Scientist: The target is a HYD1 signature containing ADP-ribosyltransferase family protein from Gammaproteobacteria, possibly a single domain of it: MRVRHYTNRKGSNGIEESRKIIARDNNRIYVESASKKPLSPVEAEGKYQLKPGKSKDYVEFDVSESKTELVENPRYHTDELTIKGDFELDDDCNLKVTRRR

The starting nanobody, numbered sequentially, is: QVQLQESGGGLVQAGGSLRLSCTYSGQTSSIFRLGWFRQAPGKERETVATIVEYNGRTQYADAVKGRFTISRDNAKDTVYLEMNSLKPEDTAVYYCASIRVDADGDESYNWGQGTQVTVSS

This is the structural model for those sequences.
């Protein structure tokens, strides 16, 4: 399945240069389906409770559905699509990095 | 966590050469960059040289370009700093560090304990 992760410039540069996505302290990478249009930075920050500037860029890549997990956010009563742990990007992942002004 | 240990510091005359070594262990798969940093008494710690783990791309402070070379040996989990044409102003404690950058762009550093380099005139 094709997914999207919102990040800042340090995150998008780190992913591109390392070919790895390093999980947050909770050992998860938060994604959405890339079948929908990308959210604006303001929309992504609101939807995913991100600090300002943490959604300027995004990365899109292919991942096996077996590596994804829906995790309930009990505070907001939403299901969030995640990858557990760090994710290594190989050439078959079709990584696309989008840097926005 | 990544643990780092520096070695190879010492006293050297101006114009001399020195090679620092840093071995690293632990959660090494999360390393984005390895680097050498230095701190002289009463000054802030400054970047000397870095190397990107994935592709080996290097960066240098202007003050050390052409004199210092960062390299690594992946088989030994070791990063090196070759220091040539040393000057008294290179005198500092030299630190090895690993830099982790997570998916949200949050950076974290793991530091070695440092090794003293003293360049006499």
């Amino acid at each position: 399945m094709r997914v999207r992760h919102y990040t800042n410039r340090k995150g998008s540069n780190g992913i591109e240069e390392s070919r790895k996505i390093i999980a947050r302290d909770n050992n998860r990478i938060y994604v959405e389906s890339a079948s929908k249009k990308p959210l604006s930075p303001v929309e992504a920050e609101g939807k995913y409770q991100l600090k300002p500037g943490k959604s300027k860029d995004y990365v899109e890549f292919d991942v096996s559905e077996s590596k994804t997990e829906l995790v309930e956010n009990p505070r907001y009563h939403t299901d969030e699509l995640t990858i557990k742990g760090d994710f290594e990007l190989d050439d078959d992942c079709n990584l696309k990095v989008t840097r926005r002004r | 966590q990544v643990q780092l240990q520096e070695s190879g510091g010492g006293l050297v005359q101006a114009g001399g050469s020195l090679r620092l070594s840093c071995t690293y262990s632990g959660q090494t798969s999360s390393i984005f960059r390895l680097g050498w940093f230095r701190q002289a008494p009463g000054k802030e710690r400054e970047t000397v040289a870095t190397i990107v783990e994935y592709n080996g791309r290097t960066q240098y402070a202007d003050a050390v370009k052409g004199r210092f070379t960062i390299s690594r040996d992946n088989a030994k989990d070791t990063v090196y700093l070759e220091m040539n044409s040393l000057k008294p102003e290179d005198t500092a404690v030299y630190y090895c560090a690993s830099i982790r950058v997570d998916a949200d762009g949050d950076e974290s550093y793991n530091w070695g304990q440092g090794t003293q380099v003293t360049v006499s005139s």

Colleague: Nothing here is measured; every structure and effect is predicted.

Scientist: Do the binder substitutions Phe32→Asp and Ala103→Ser make it stickier?

Colleague: No, less sticky, by prediction. In CDR1, Phe32 rests on the target's helical Gly14. In CDR3, Ala103 packs against target His5 and hydrogen-bonds through its backbone to His5, Thr7 and Ile22. The variant has no reliable pose, but polar groups may suit these spots poorly.

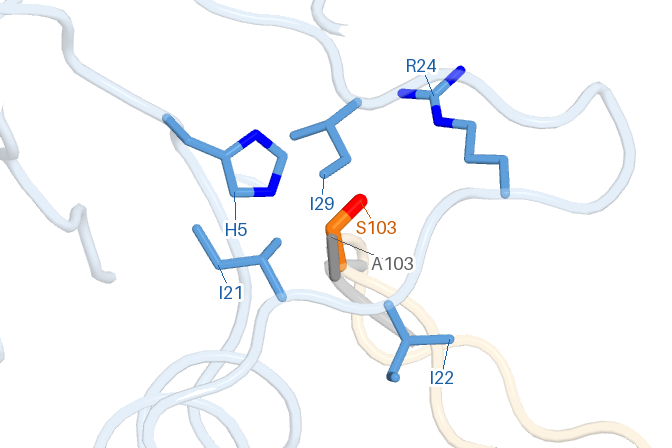
Ala103→Ser near target His5 and Ile22, with the old side chain gray, the new orange and target residues blue. The close-ups each come from a single predicted structure, whose polar contacts are dashed; only those that persist from model to model count as bonds in the text.

Scientist: What are Arg57→His and Glu107→Asp likely to do to binding?

Colleague: Likely diminish it, the predictions say. CDR2's Arg57 only grazes target Glu17, while CDR3's Glu107 forms a salt bridge with target Lys10. The new placement is uncertain, though the shorter aspartate may struggle to reach that lysine.

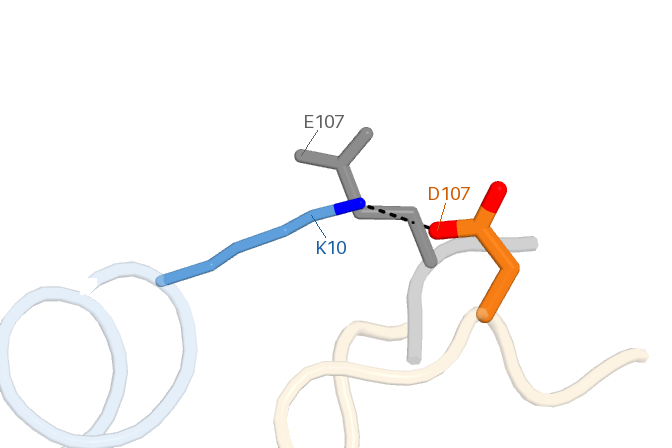
Glu107→Asp beside target Lys10.

Scientist: I only have budget for variants that improve binding. Do Arg100→Tyr and Asp104→Thr qualify?

Colleague: They don't; predicted binding goes down. In CDR3, Arg100 lies against target Ile22 and hydrogen-bonds to Ala23's backbone, while Asp104 pairs with target Arg24. Both charges disappear, and without a dependable pose I can't apportion blame.

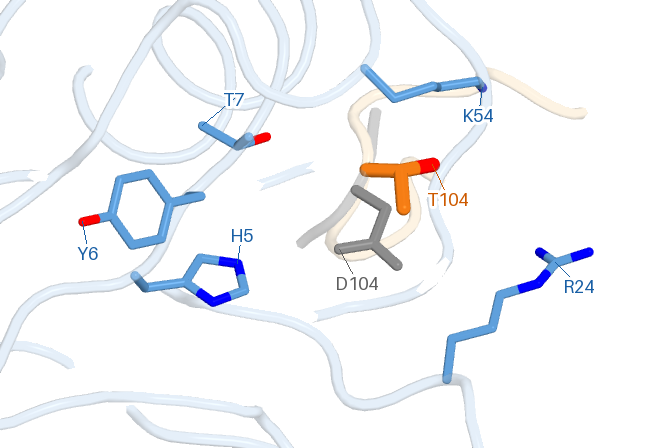
Asp104→Thr near target His5, Arg24 and Lys54.

Scientist: Do Arg57→Lys and Asp102→Glu make it stickier?

Colleague: No, it's predicted to be less sticky, with no settled pose. Both charges survive, so shape may matter. Asp102 in CDR3 nestles against target Ile22, where an extra methylene could fit badly.

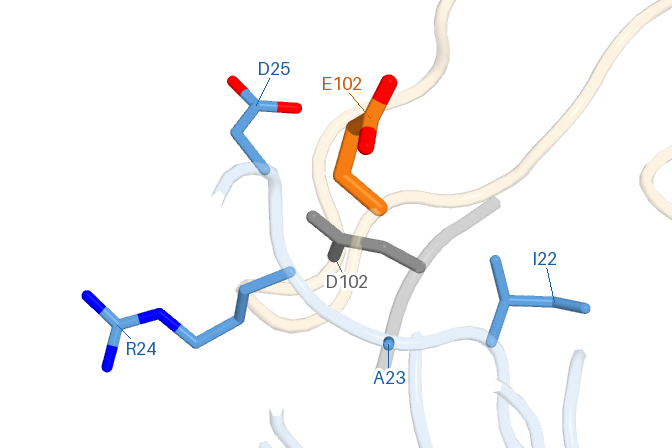
Asp102→Glu laid onto the earlier pose, near target Ile22 and Arg24.

Scientist: What should I expect from Ala103→Ile with Asp104→His?

Colleague: Diminished binding is predicted, and the pose is unresolved. Isoleucine adds bulk where the binder's backbone runs close to the target's strand, and histidine gives up the charge facing target Arg24. Either could hurt.

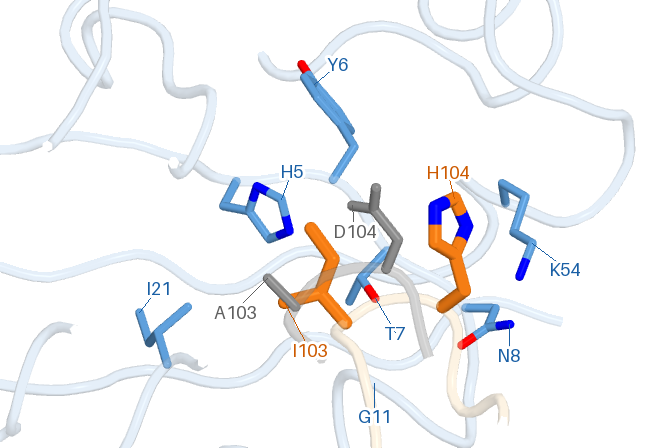
Ala103→Ile and Asp104→His laid onto the earlier pose, near target His5, Thr7 and Asn8.

Scientist: Do Tyr54→Gly and Ala103→Tyr qualify for my budget?

Colleague: They don't; computed binding falls. CDR2's Tyr54 covers the target's helical Glu17 and Ser18, and glycine has no side chain to do that. A ring at binder position 103 may also be too large, though no trustworthy pose emerges.

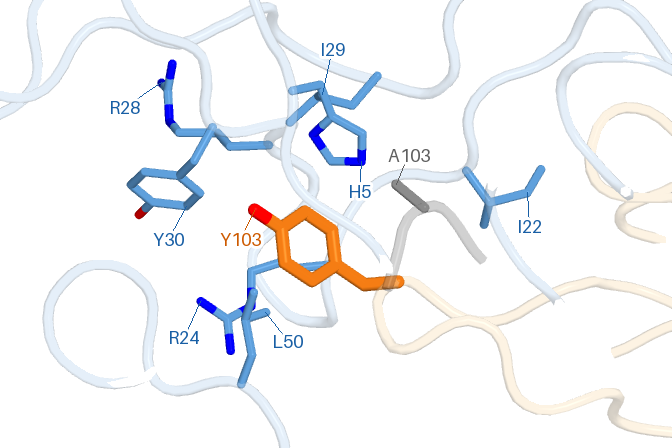
Ala103→Tyr near target His5, Ile22 and Arg24.

Scientist: Is the binder stickier with Ala103→Val and Glu107→Leu?

Colleague: No, less sticky in the prediction, and its position is unclear. Leucine cannot form a salt bridge with target Lys10, and even valine may crowd target His5.

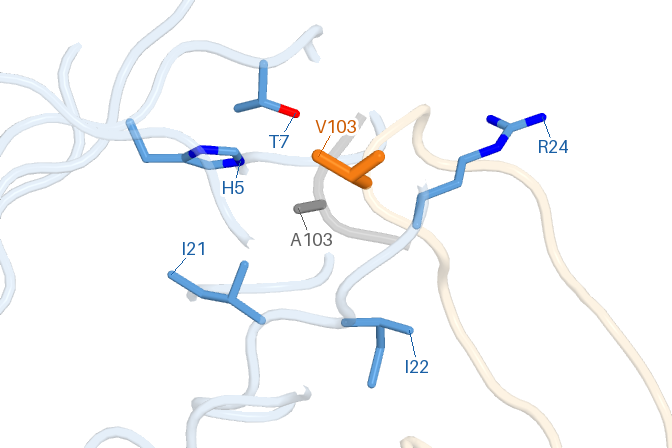
Ala103→Val near target His5, Thr7 and Ile22.

Scientist: What's the likely effect of Asn55→Thr with Ala103→Tyr?

Colleague: Binding is predicted to weaken, again without a convincing pose. Asn55 in CDR2 has no lasting target contact, so I suspect the tyrosine, which could disturb the backbone bonds that alanine makes.

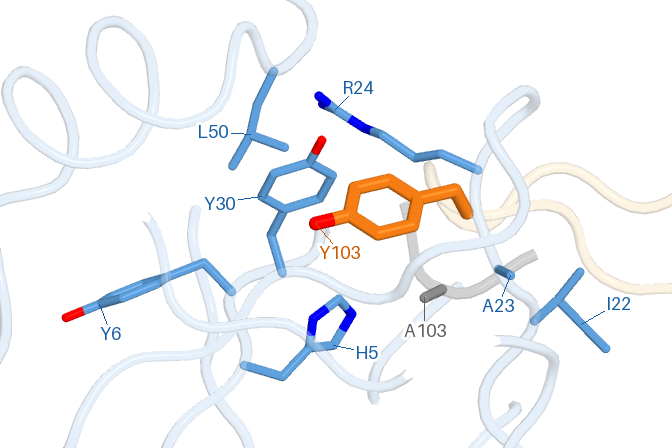
Ala103→Tyr near target His5, Tyr6 and Ile22.

Scientist: Do Asn55→Thr and Ile99→Leu earn a place in the budget?

Colleague: They do; predicted binding goes up, and this becomes the running best. Thr55 just brushes target Glu17, and CDR3 position 99 has no persistent contact before or after, so the contacts don't explain the gain. Threonine's presence here does strengthen the case against tyrosine in the previous round.

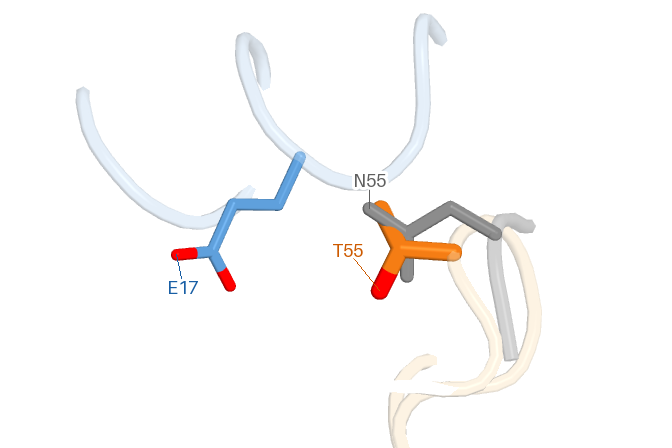
Asn55→Thr beside target Glu17.

Scientist: Do Phe32→Leu and Glu107→Ile make that design stickier?

Colleague: No, far less sticky by prediction, with no credible pose. In the running best, Phe32 lies across target Gly14 and Glu17. Leucine may cover that surface less well, while isoleucine forfeits the charge pairing with target Lys10.

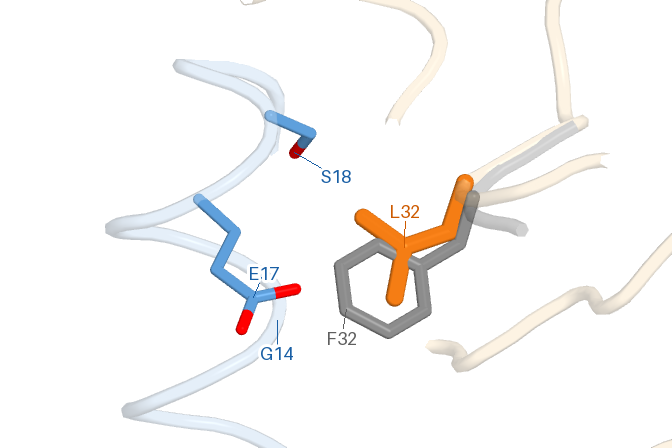
Phe32→Leu near target Gly14, Glu17 and Ser18.

Scientist: What are Tyr54→Trp and Asp104→Tyr likely to do?

Colleague: They're expected to diminish binding. Tyr54 now spans target Glu17, Ser18 and Arg19, and Asp104 hydrogen-bonds to target His5 besides pairing with Arg24. Larger side chains may not fit, but the pose is too uncertain to tell.

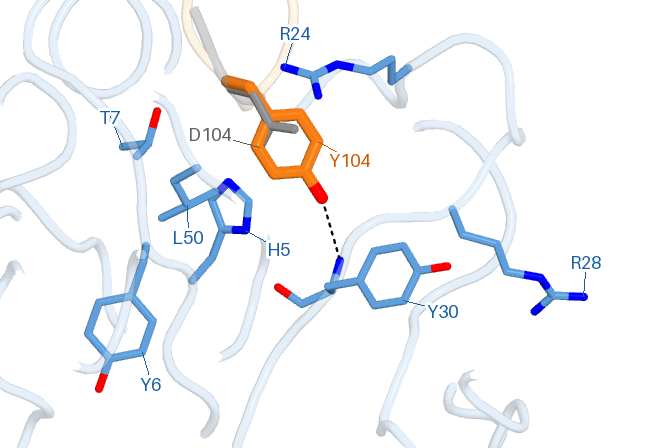
Asp104→Tyr near target His5, Thr7 and Arg24.

Scientist: Would Val52→Ile with Glu107→Asp qualify?

Colleague: It wouldn't; predicted binding drops, and the placement is doubtful. CDR2's Val52 only skims target Glu17. Aspartate at 107 has now appeared in two pairs predicted to do worse, suggesting that reach toward target Lys10 matters alongside charge.

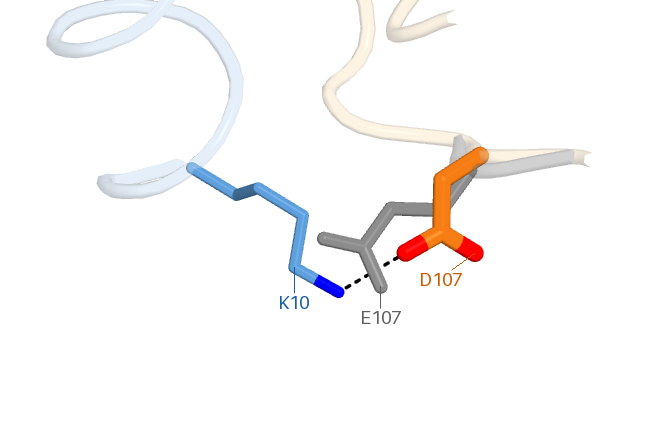
Glu107→Asp facing target Lys10.

Scientist: Do Phe32→Asn and Tyr54→Gly make it stickier?

Colleague: No, about equally sticky in the model, so the running best stays. Both rings leave the target's helix, and Asp104 loses its bond to target His5. Perhaps in compensation, Asn32 hydrogen-bonds to target Ser18 and Val52 settles against Glu17. Neither ring appears indispensable.

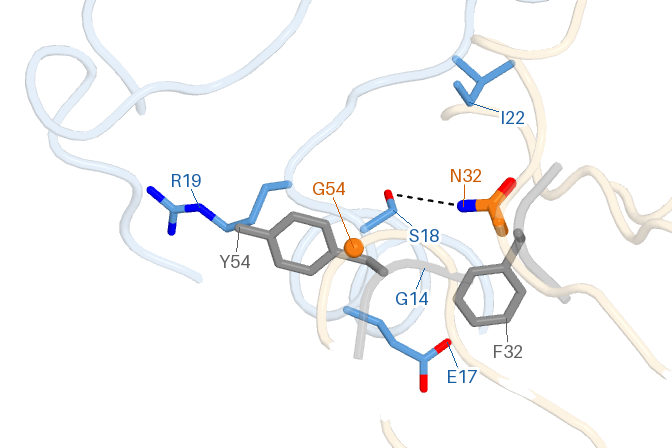
Phe32→Asn and Tyr54→Gly near target Gly14, Glu17, Ser18 and Arg19.

Scientist: What are Tyr54→Arg and Asp104→Asn likely to do to binding?

Colleague: Likely enhance it, by prediction, and both carry forward. Arg54 keeps the packing on target Ser18 and Arg19 and adds a hydrogen bond to Glu17's backbone. Asn104 still rests on target Arg24 and keeps its backbone bond to Asn8, but loses the salt bridge and the bonds to target His5 and Lys54.

The binder's Asp102 and Asp106 now pair with Arg24 instead, and Asp106 trades target Lys54 for Lys51. Neighbouring acids seem to cover for the lost charge, though neither substitution can take sole credit.

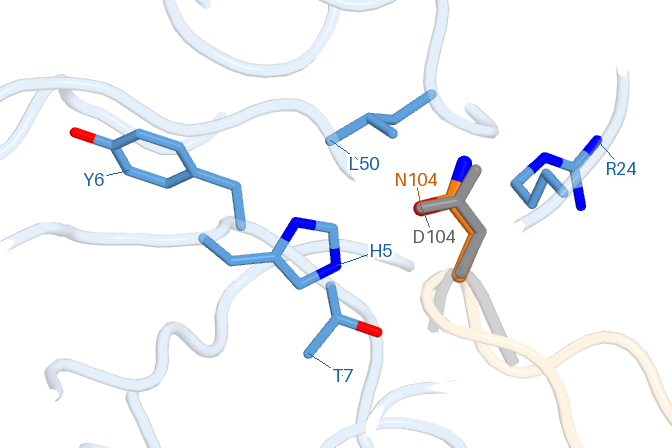
Asp104→Asn near target His5, Thr7 and Arg24.

Scientist: Are Ser29→Asp and Asp106→Tyr worth my budget?

Colleague: They aren't; computed binding declines. In CDR1, Asp29 retains serine's backbone bond to target Lys20 and adds a salt bridge to it. But CDR3's Tyr106 merely leans on target Arg24 and Lys51, where aspartate pairs with both charges. That loss plausibly outweighs the gain.

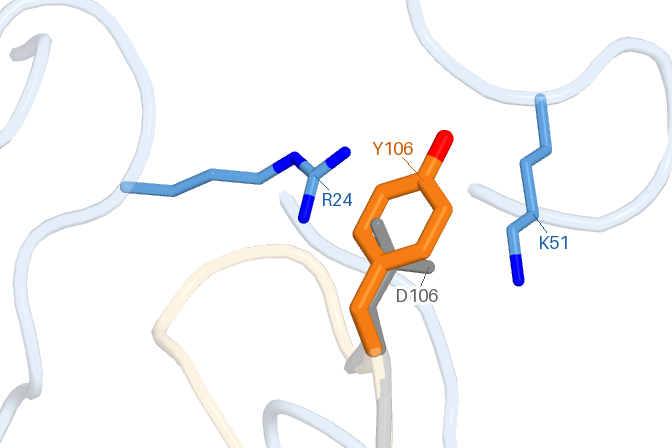
Asp106→Tyr beside target Arg24 and Lys51.

Scientist: Do Asp102→Glu and Asn104→Asp make the binder stickier?

Colleague: No, it's predicted to be far less sticky, and the pose becomes unreliable. Asp102 and Asn104 both sit against target Arg24. Earlier designs accommodate Asp104, whereas Glu102 features in two pairs predicted to do worse, so I suspect its length. Restoring a charge between two acids could also contribute.

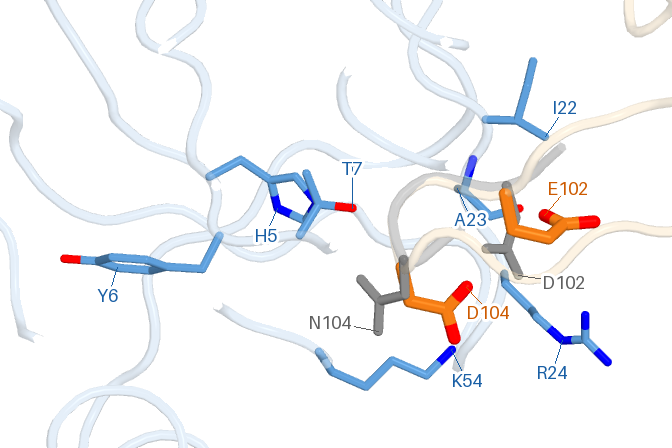
Asp102→Glu and Asn104→Asp near target Ile22, Arg24 and Lys54.

Scientist: What's likely with Arg33→Lys and Val101→Leu?

Colleague: Enhanced binding is predicted, giving a new running best. In CDR1, Lys33 drops arginine's salt bridge to target Glu17, but Thr55 gains a hydrogen bond there and Phe32 extends onto target Ser18. CDR3's Leu101 touches the target only lightly, like valine, reaching Gly14 instead of Gly11. Arg54 also nears target Arg19, a like charge. The fit around the helix may improve, but the contacts offer no clear explanation.

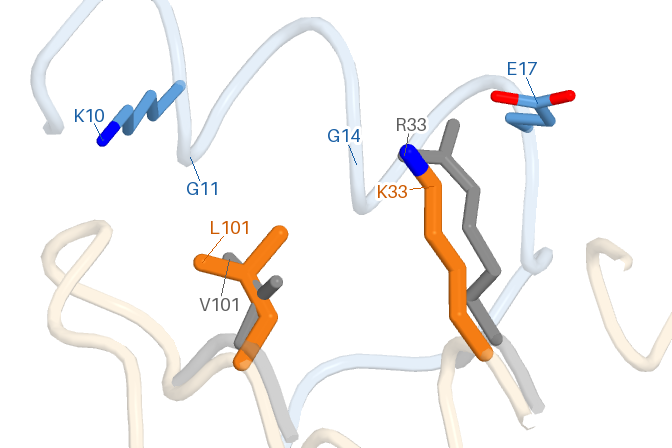
Arg33→Lys and Val101→Leu near target Lys10, Gly14 and Glu17.

Scientist: Do Ser30→Thr and Phe32→Tyr qualify?

Colleague: They qualify; predicted binding rises, and both stay. Tyr32 keeps the ring on target Gly14 and Glu17 and hydrogen-bonds to Glu17, although its Ser18 packing and Thr55's bond disappear. CDR1's Thr30 grazes target Ile22, as serine does, and now Asp86. Tyrosine's hydroxyl is a plausible contributor, but this round doesn't isolate it.

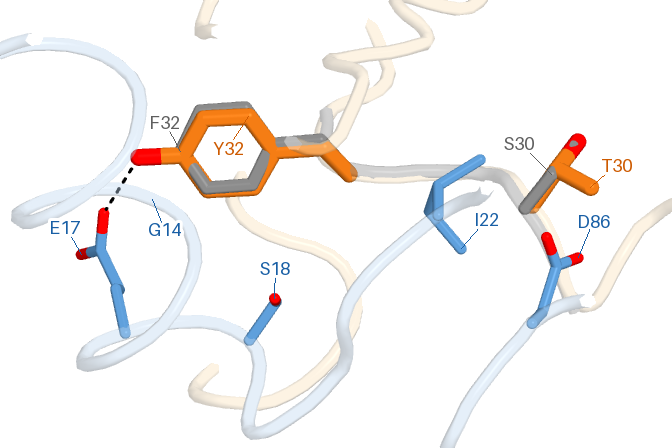
Ser30→Thr and Phe32→Tyr near target Gly14, Glu17, Ile22 and Asp86.

Scientist: Which design is best overall?

Colleague: That one, with a confidently modelled interface and far better predicted binding than the start. It carries Ser30→Thr, Phe32→Tyr, Arg33→Lys, Tyr54→Arg, Asn55→Thr, Ile99→Leu, Val101→Leu and Asp104→Asn: QVQLQESGGGLVQAGGSLRLSCTYSGQTSTIYKLGWFRQAPGKERETVATIVERTGRTQYADAVKGRFTISRDNAKDTVYLEMNSLKPEDTAVYYCASLRLDANGDESYNWGQGTQVTVSS

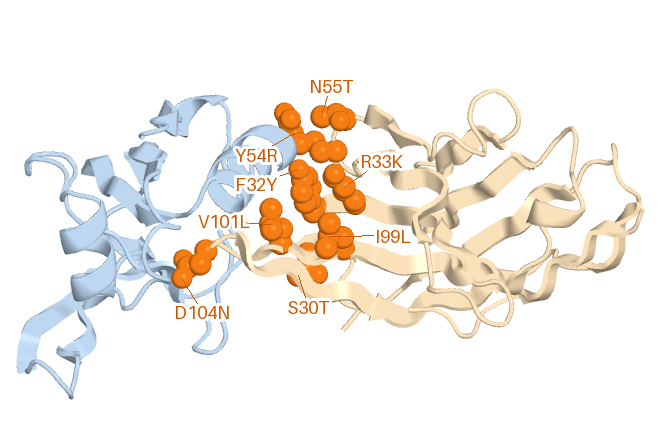
The final complex, target pale blue and binder pale orange, with side chains that differ from the start as orange spheres.

Scientist: So what does this target want from a binder?

Colleague: The predictions favor a CDR3 lying close against the target, with a small Ala103 making backbone bonds to His5, Thr7 and Ile22, and Arg100 bonding to Ala23. They favor acids facing the target's basic residues: Asp102 at Arg24, Asp106 at Arg24 and Lys51, and the longer Glu107 at Lys10. Neutral Asn104 fits between the aspartates.

Along the target's helix, they favor packing combined with polar bonds. The binder's Leu101 rests on Lys10 and Gly14, Tyr32 and Val52 pack on Glu17, Tyr32 and Arg54 hydrogen-bond to it, and Arg57 pairs with its charge.

They argue against enlarging binder position 103, lengthening 102, placing rings at 104, shortening 107, or removing the charge at 106 or 107. Since substitutions always come in pairs, each of those preferences remains an inference.